Antibody variants against an integron-associated effector binding protein

The target is an integron-associated effector binding protein domain-containing protein from Gammaproteobacteria, with the sequence: MIFEVNSYVGVNSIKFGMSREGVRNTLLNYEYRIFRRNSYSESPIDGYDDIGLNISYDSSDKVEALEFSEPACVVLNGIDVFSITASEVYALIKKLDQDVMIDADGLISFKLGVGVYEPFYEEEYMHPIESFIVFKQGYYDSIDFG

The starting binder is an antibody Fv, comprising the heavy chain (HC) and light chain (LC) variable domains: VH: QVQLQESGPGLVKPSETLSLTCTVSGFDIEVYSVHWVRQAPGKGLEWLGLITVFVGTKYNTPFTSRLTISVDTSKNQFSLKLSSVTAADTAVYYCARLNTYGGVHWGQGTLVTVSS VL: EIVLTQSPDFQSVTPKEKVTITCRASQSVGNYLHWYQQKPDQSPKLLIKHASTLVSGIPSRFSGSGSGTDFTLTINSLEAEDAATYYCQQDNDLPKTFGQGTKLEIK

Backbone model:
């Protein structure tokens, strides 16, 4: 499956604000597992491991973030972000957003509504990124980036 | 079609600066890293460094004081400059896109001889 | 820097025989180990990526195996056009490094 990013709208037919049941119906052909990242999370995550997709839902059970990892194919500006190196993803996003936030764990583009999780990023790192997140408007409003 | 083509003078005098260009087509030069690799006659391959336009450059440690890699995006050209050359810098020089996920493409290489 | 040591340095082989070339890394490179073929006056040609993935268009007589520090390139039925120098290459870390090469000749 090829996932095409539509900034602040969603990816393919999976839109921000869709219900958990709506997404599960869209992905009927794929098995999912349910998990939480920590014990205080209000809504569990649906993990579709065969397509490299974790879906986060808000307290009203609506899609708020889509997190991708291998084997996902995620296209941003015509380029699959998992078919290039981490530094090449950084270049792509910096080309599209000159105000991108970068730290030791990755980057966040509020212009594009995307983020990259890449712990231990170094100039020598020639691997693909660990994960790629597409998020709704306001997803990070409660987070203090320091 | 991804293409890379090295060009520059085939002969450089000792102590001068070796200067090469790599003209590219078929990929987004603002996203993809371009690498330089050389091979002395009868010897193995040696990675020199890379440039990624919006990220920066990285050089192999022995070359950090002598090597400059740059790009002119308006011309689709990458450049390599190696200062203070000696006979040990005689090699075939390659530019390459070395992305094992999206595709690996090498230029044809250009021989540079350092001789008086 | 990660040093790659190939074995053997040179091998003279009879057509249709099986050829095995090894590459040992000085520290783990996971599966970020690739194999190149280079013929005289030609650019290196990628054969195997990520230890064992055959590149599109490369004959199936080529295969790769291994992970971590010990890797093998195998040519299961050598053909005359396989006479070349073979390099392993890692890109787990920069600088990218290559093995010293293995030259195959036809008897």
């Amino acid at each position: 499956m090829i996932f095409e990013v539509n900034s602040y709208v969603g990816v393919n037919s999976i839109k921000f604000g869709m219900s958990r049941e709506g997404v599960r119906n869209t992905l009927l052909n794929y098995e999912y597992r349910i998990f939480r990242r920590n014990s205080y999370s209000e809504s569990p995550i649906d993990g579709y491991d065969d397509i490299g997709l974790n879906i986060s839902y808000d307290s009203s059970d609506k899609v708020e973030a889509l997190e991708f990892s291998e084997p996902a194919c995620v296209v941003l500006n015509g380029i699959d972000v998992f078919s290039i190196t981490a530094s090449e993803v950084y270049a792509l996003i910096k080309k599209l957003d000159q105000d991108v936030m970068i730290d030791a764990d990755g980057l966040i583009s509020f212009k594009l509504g995307v983020g990259v999780y890449e712990p231990f990023y170094e100039e020598e790192y020639m691997h693909p990124i660990e994960s790629f997140i597409v998020f709704k408007q306001g997803y990070y409003d409660s987070i203090d980036f320091g | 079609q991804v293409q890379l083509q090295e060009s520059g003078p085939g002969l450089v005098k000792p102590s001068e600066t070796l200067s090469l260009t790599c003209t590219v087509s078929g990929f987004d030069i603002e996203v993809y890293s371009v690498h330089w690799v050389r091979q002395a006659p009868g010897k193995g391959l040696e990675w020199l460094g890379l440039i990624t336009v919006f990220v920066g450059t990285k050089y192999n440690t022995p070359f950090t004081s002598r090597l400059t890699i740059s790009v002119d995006t308006s011309k689709n050209q990458f450049s390599l400059k190696l200062s203070s050359v000696t006979a040990a810098d005689t090699a075939v020089y390659y530019c390459a896109r070395l992305n094992t996920y999206g595709g690996v493409h090498w230029g044809q290489g250009t021989l540079v001889t350092v001789s008086s | 820097e990660i040093v790659l040591t190939q074995s053997p340095d040179f091998q003279s082989v009879t057509p249709k025989e099986k050829v095995t070339i090894t590459c040992r890394a000085s520290q783990s490179v996971g599966n970020y180990l690739h194999w190149y073929q280079q013929k005289p006056d030609q650019s290196p040609k990628l054969l195997i990526k990520h230890a064992s993935t055959l590149v599109s268009g490369i004959p199936s007589r080529f295969s790769g195996s291994g992970s971590g520090t010990d890797f093998t390139l195998t040519i299961n039925s050598l053909e005359a056009e396989d006479a070349a120098t073979y390099y392993c290459q890692q890109d787990n870390d920069l600088p990218k490094t290559f093995g010293q090469g293995t030259k195959l000749e036809i008897k």

The site on the target combines a helix bearing S87, E88, A91, L92, K94 and K95, the preceding loop with I79, S83 and I84, and a second segment running from Y121 to P128. The HC covers the helix and its loop, and both chains reach the second segment. Numbering is sequential along each chain, and antibody residues are marked HC or LC. All structures and effects are computed rather than measured, each effect reflecting how a predicted interface scores. Each mutant is compared with the parent sequence, meaning the best design up to that point.

The first mutant combines Y to H at HC position 32, in CDR-H1, with F to G at HC position 54, in CDR-H2, and is predicted to bind far more tightly. HC Y32 rests against target I84, whereas the histidine only grazes I79, I84 and E88. HC F54 lies across target A91, K94 and K95, while the glycine makes a backbone hydrogen bond to K94. Elsewhere, HC L50 meets target Y125 and HC T52 settles on S87 and E88, although the HC E30 salt bridge to K95 and the HC N99 hydrogen bond to E88 are lost. CDR-H2 may be better seated, but neither mutation can be credited from this comparison alone. Both enter the parent sequence.

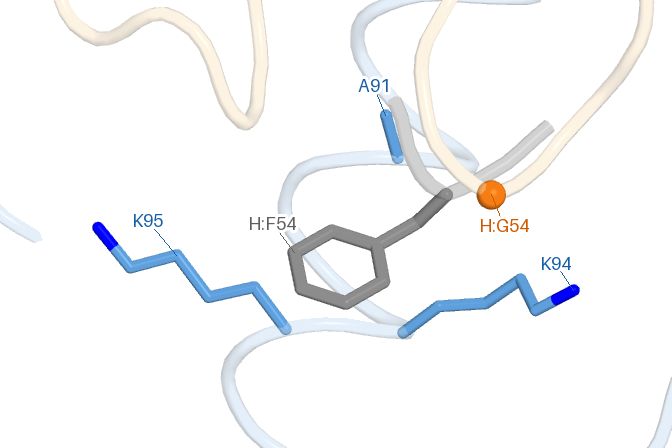
F to G at HC position 54, with the old side chain in gray, the new residue in orange and target A91, K94 and K95 in blue. Throughout, dashed lines are the polar contacts of just the one model drawn; a bond that most other predictions lack is treated as absent in the text.

Pairing S to H at HC position 33 with G to Y at HC position 54 gives a mutant that is far inferior by the score. In the parent sequence, HC S33 sits against target E88 and hydrogen bonds to it through both backbone and side chain. The mutant cannot be placed reliably on the target, so its contacts are unknown. Either larger residue could be crowding the helix, and neither is kept.

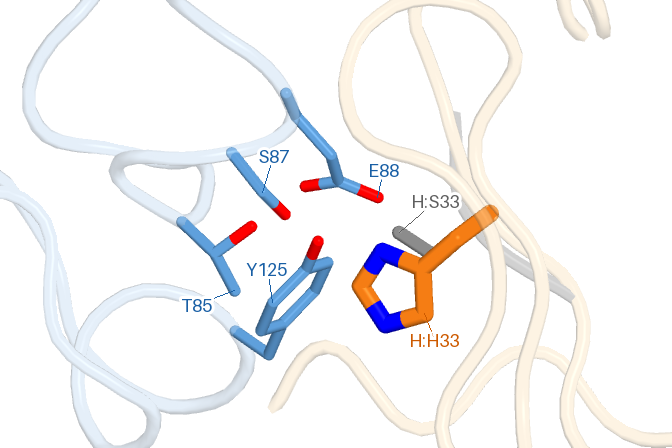
S to H at HC position 33, overlaid on the pose of the parent sequence, with target T85, S87, E88 and Y125.

With G to T at HC position 102, in CDR-H3, the antibody is expected to be a much weaker binder. The glycine only brushes target S83. Threonine presses against it, while HC V31 loses contact with target I79. A branched side chain may shift the antibody or restrict a backbone shape that glycine allows, so added contact need not mean a better fit. Glycine stays.

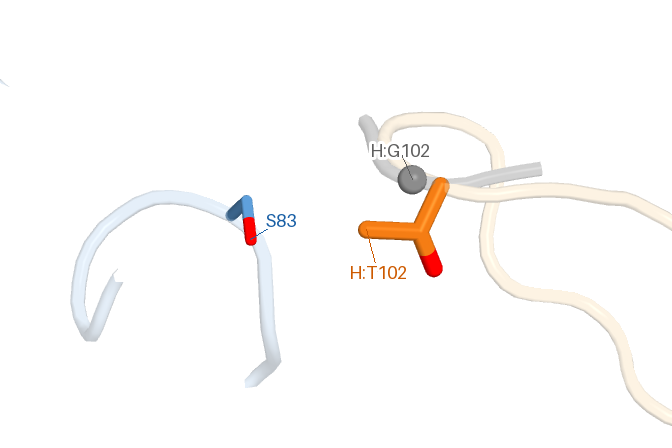
G to T at HC position 102, beside target S83.

The mutant carrying T to M at HC position 52, in CDR-H2, is predicted to bind far more weakly. The threonine lies against target S87 and E88, and with methionine no dependable arrangement of the complex emerges. The long side chain probably lacks room so close to the helix, and it is not carried forward.

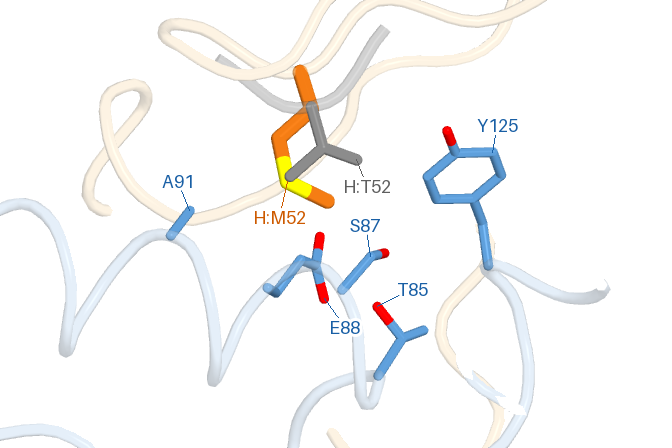
T to M at HC position 52, with target T85, S87, E88, A91 and Y125.

In the same loop, L to F at HC position 50 is inferior by the score. Both side chains contact target Y125, but with phenylalanine HC T52 loses target S87, and HC V55 loses F120 and Y125. The ring seems to hold its own contact at the expense of its neighbours, and leucine is retained.

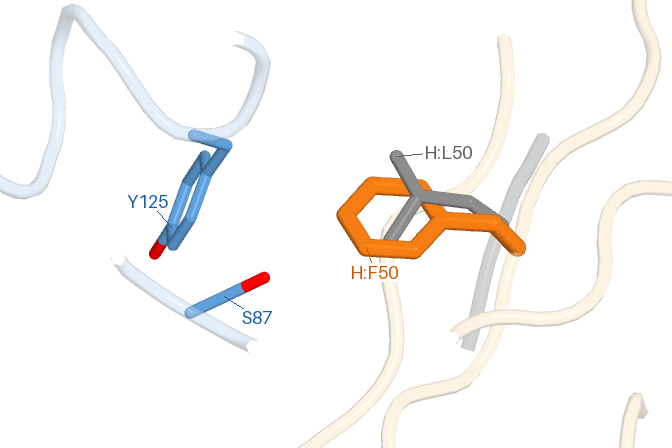
L to F at HC position 50, with target S87 and Y125.

T to V at HC position 52 is expected to give a weaker binder. Valine preserves the contacts with target S87 and E88 and adds Y125, so lost packing does not explain the result. The two side chains are similar in shape, which suggests that the threonine hydroxyl suits these polar neighbours better than a methyl group does. The parent sequence is unchanged.

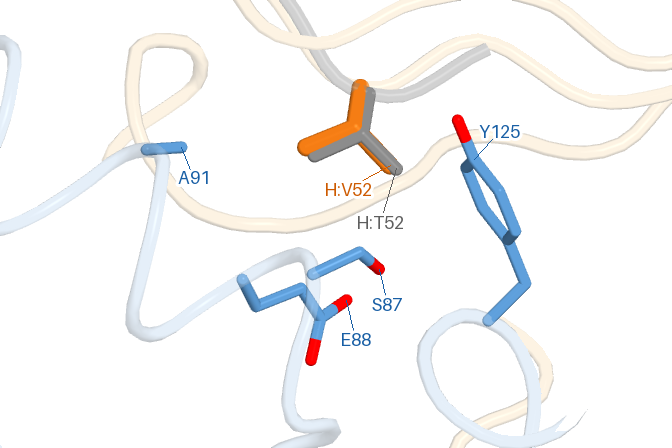
T to V at HC position 52, with target S87, E88, A91 and Y125.

When V to I at HC position 31, in CDR-H1, accompanies T to V at HC position 52, the mutant is predicted to bind more weakly. HC I31 touches the same target residues as the valine it replaces, namely I79, E88 and L92. HC V52 contacts target S87 and Y125 but no longer E88. Because the mutation at position 52 is unfavorable alone, the isoleucine can only be said not to rescue it. Neither is adopted.

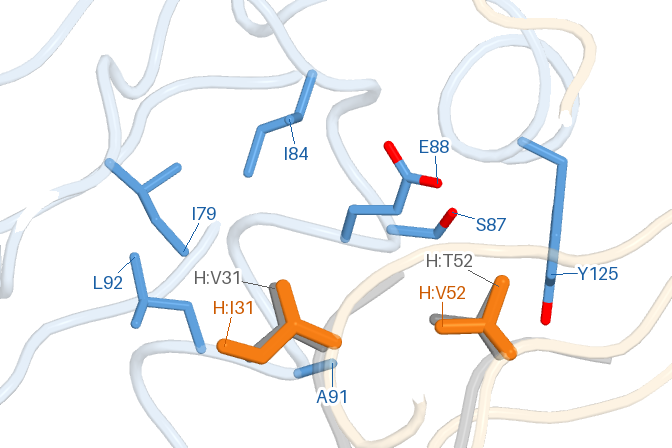
V to I at HC position 31 and T to V at HC position 52, with target I79, I84, S87, E88, A91, L92 and Y125.

K to I at LC position 96, in CDR-L3, yields what is expected to be a stronger binder. The lysine has no consistent contact with the target, and the isoleucine just reaches M126. Around it, HC H35 now meets target M126 and LC L94 meets Y125, while a backbone hydrogen bond to H127 passes from LC D91 to LC N92. HC T52 gives up target S87, and HC V55 gives up F120. Replacing a charge with a hydrophobic group plausibly makes a better pocket for the target methionine between the two chains. This mutation joins the parent sequence.

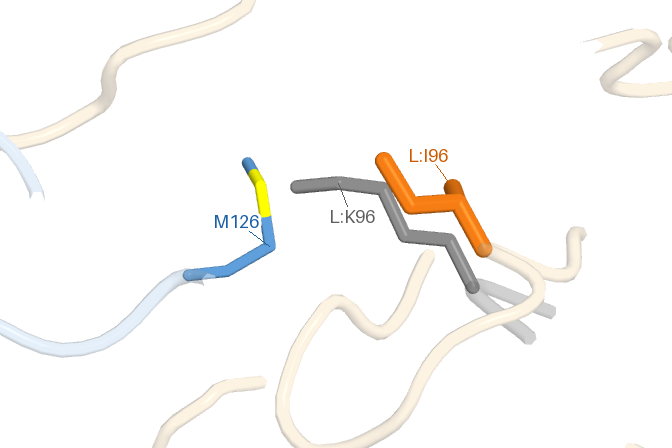
K to I at LC position 96, beside target M126.

A CDR-H1 mutant with S to K at HC position 33 and H to M at HC position 35 is far inferior by the score. It replaces both the serine that engages target E88 and the histidine that lies against M126, and its placement on the target is uncertain. Lysine might seem a natural partner for glutamate, but it may be too long for so close an approach. The two effects cannot be separated, and both mutations are dropped.

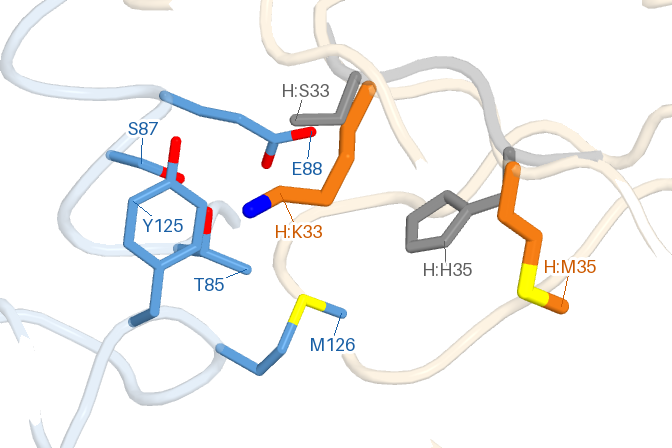
S to K at HC position 33 and H to M at HC position 35, overlaid on the pose of the parent sequence, with target T85, S87, E88, Y125 and M126.

On its own, G to Y at HC position 54 leaves predicted binding about the same. Tyrosine keeps the backbone hydrogen bond to target K94 and spreads over A91, K94 and K95. The HC E30 salt bridge and the HC N99 hydrogen bond to target E88 return, while HC T52 parts from E88. An aromatic ring is thus tolerated here, which points to HC H33 as the likelier problem in the earlier pairing, although the backgrounds differ. With no clear gain, glycine remains.

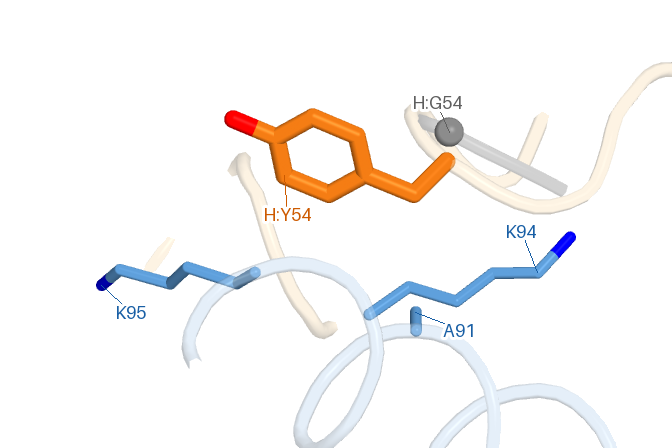
G to Y at HC position 54, with target A91, K94 and K95.

The mutant with E to I at HC position 30, in CDR-H1, is predicted to bind much more weakly. Both residues lie against target K95, and the only contact lost is between HC T52 and target E88, which hardly accounts for so large an effect. Although the glutamate forms no salt bridge in this parent sequence, its attraction to the lysine may still matter. It is kept.

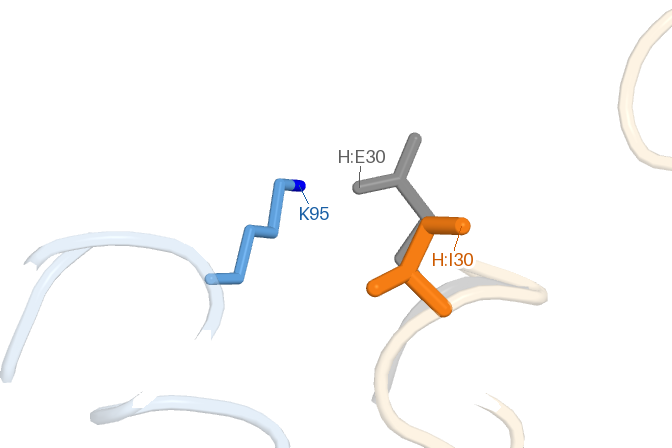
E to I at HC position 30, beside target K95.

D to K at LC position 91, in CDR-L3, is expected to make a far weaker binder. The aspartate touches target M126 and H127 only lightly, yet the mutant has no trustworthy docked position. A long, positive side chain may disturb the surroundings of M126, in keeping with the benefit of replacing lysine at LC position 96. The aspartate stays.

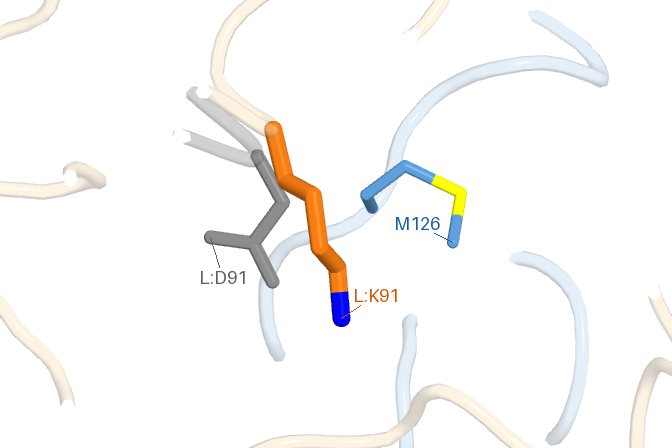
D to K at LC position 91, beside target M126.

H to K at HC position 32 is greatly inferior by the score. The histidine skims target I79, I84 and E88, whereas the lysine mutant cannot be positioned with confidence. Despite the nearby glutamate, a flexible charged residue is probably a poor match for the target isoleucines. The mutation is set aside.

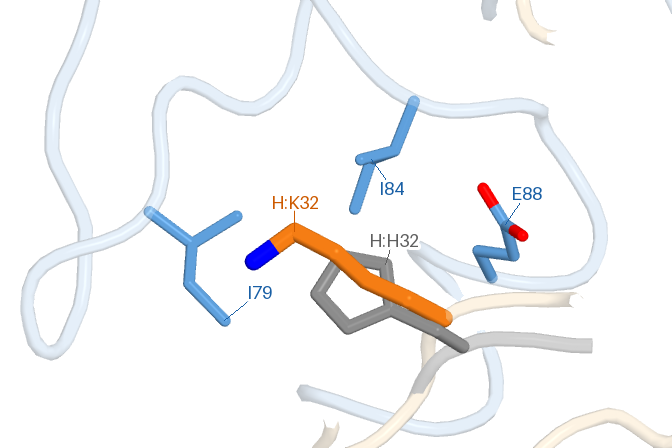
H to K at HC position 32, with target I79, I84 and E88.

With H to Y at HC position 32, the antibody is predicted to bind more tightly. This return to the starting residue replaces glancing contacts with firm packing against target I84, and HC N99 regains its hydrogen bond to E88. The larger ring appears to cover the hydrophobic patch better. The result also suggests that the first mutant owes its gain to HC position 54, though that mutation is not examined alone in the starting design. Tyrosine enters the parent sequence.

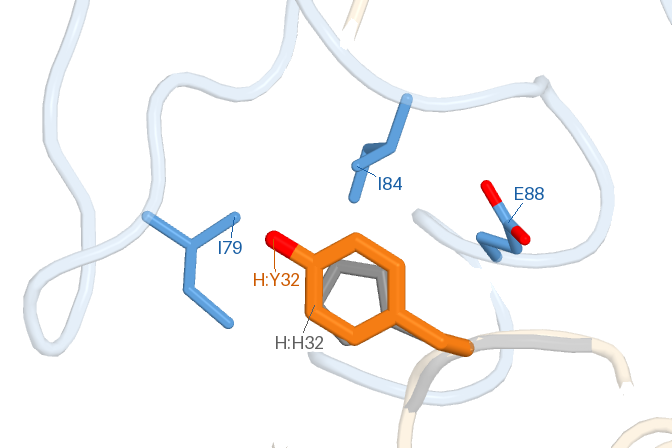
H to Y at HC position 32, with target I79, I84 and E88.

D to L at HC position 28, in CDR-H1, is expected to produce a weaker binder. The aspartate forms a salt bridge with target K95, while leucine makes only marginal contact with N77 and I79. HC Y32 gains contact with target I79, but this apparently does not repay the lost charge pair. The aspartate is retained.

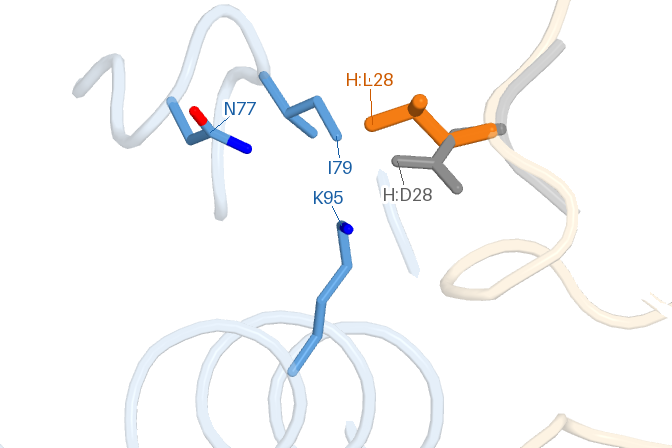
D to L at HC position 28, with target N77, I79 and K95.

The best design overall differs from the start by F to G at HC position 54 and K to I at LC position 96, and is predicted to bind far more tightly than the starting antibody. Its sequence is: VH: QVQLQESGPGLVKPSETLSLTCTVSGFDIEVYSVHWVRQAPGKGLEWLGLITVGVGTKYNTPFTSRLTISVDTSKNQFSLKLSSVTAADTAVYYCARLNTYGGVHWGQGTLVTVSS VL: EIVLTQSPDFQSVTPKEKVTITCRASQSVGNYLHWYQQKPDQSPKLLIKHASTLVSGIPSRFSGSGSGTDFTLTINSLEAEDAATYYCQQDNDLPITFGQGTKLEIK

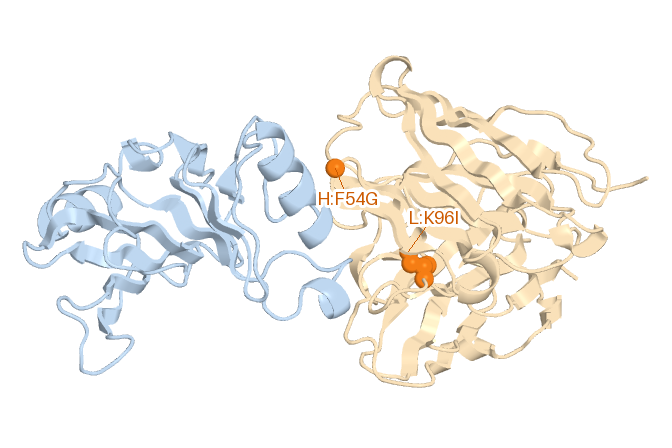
The whole final complex, with the target in pale blue, the binder in pale orange and the side chains that differ from the start as orange spheres.

Along the target helix, the predictions favor acidic residues at HC positions 28 and 30, both salt bridged to K95 in the final model, and small polar residues against E88, namely HC S33 and HC T52, supported by a hydrogen bond from HC N99. HC position 54 reaches target K94 through its backbone, with glycine and tyrosine faring about equally. At the preceding loop, HC V31 and HC Y32 cover target I79 and I84, with tyrosine preferred to histidine or lysine, and HC G102 approaches S83 closely enough for a backbone hydrogen bond. Around target Y125 and M126, aliphatic residues are favored at HC position 50 and LC position 96. The predictions argue against added bulk at HC positions 50, 52, 102 and probably 33, against hydrophobic replacements at HC positions 28, 30 and 52, and against lysine at LC positions 91 and 96.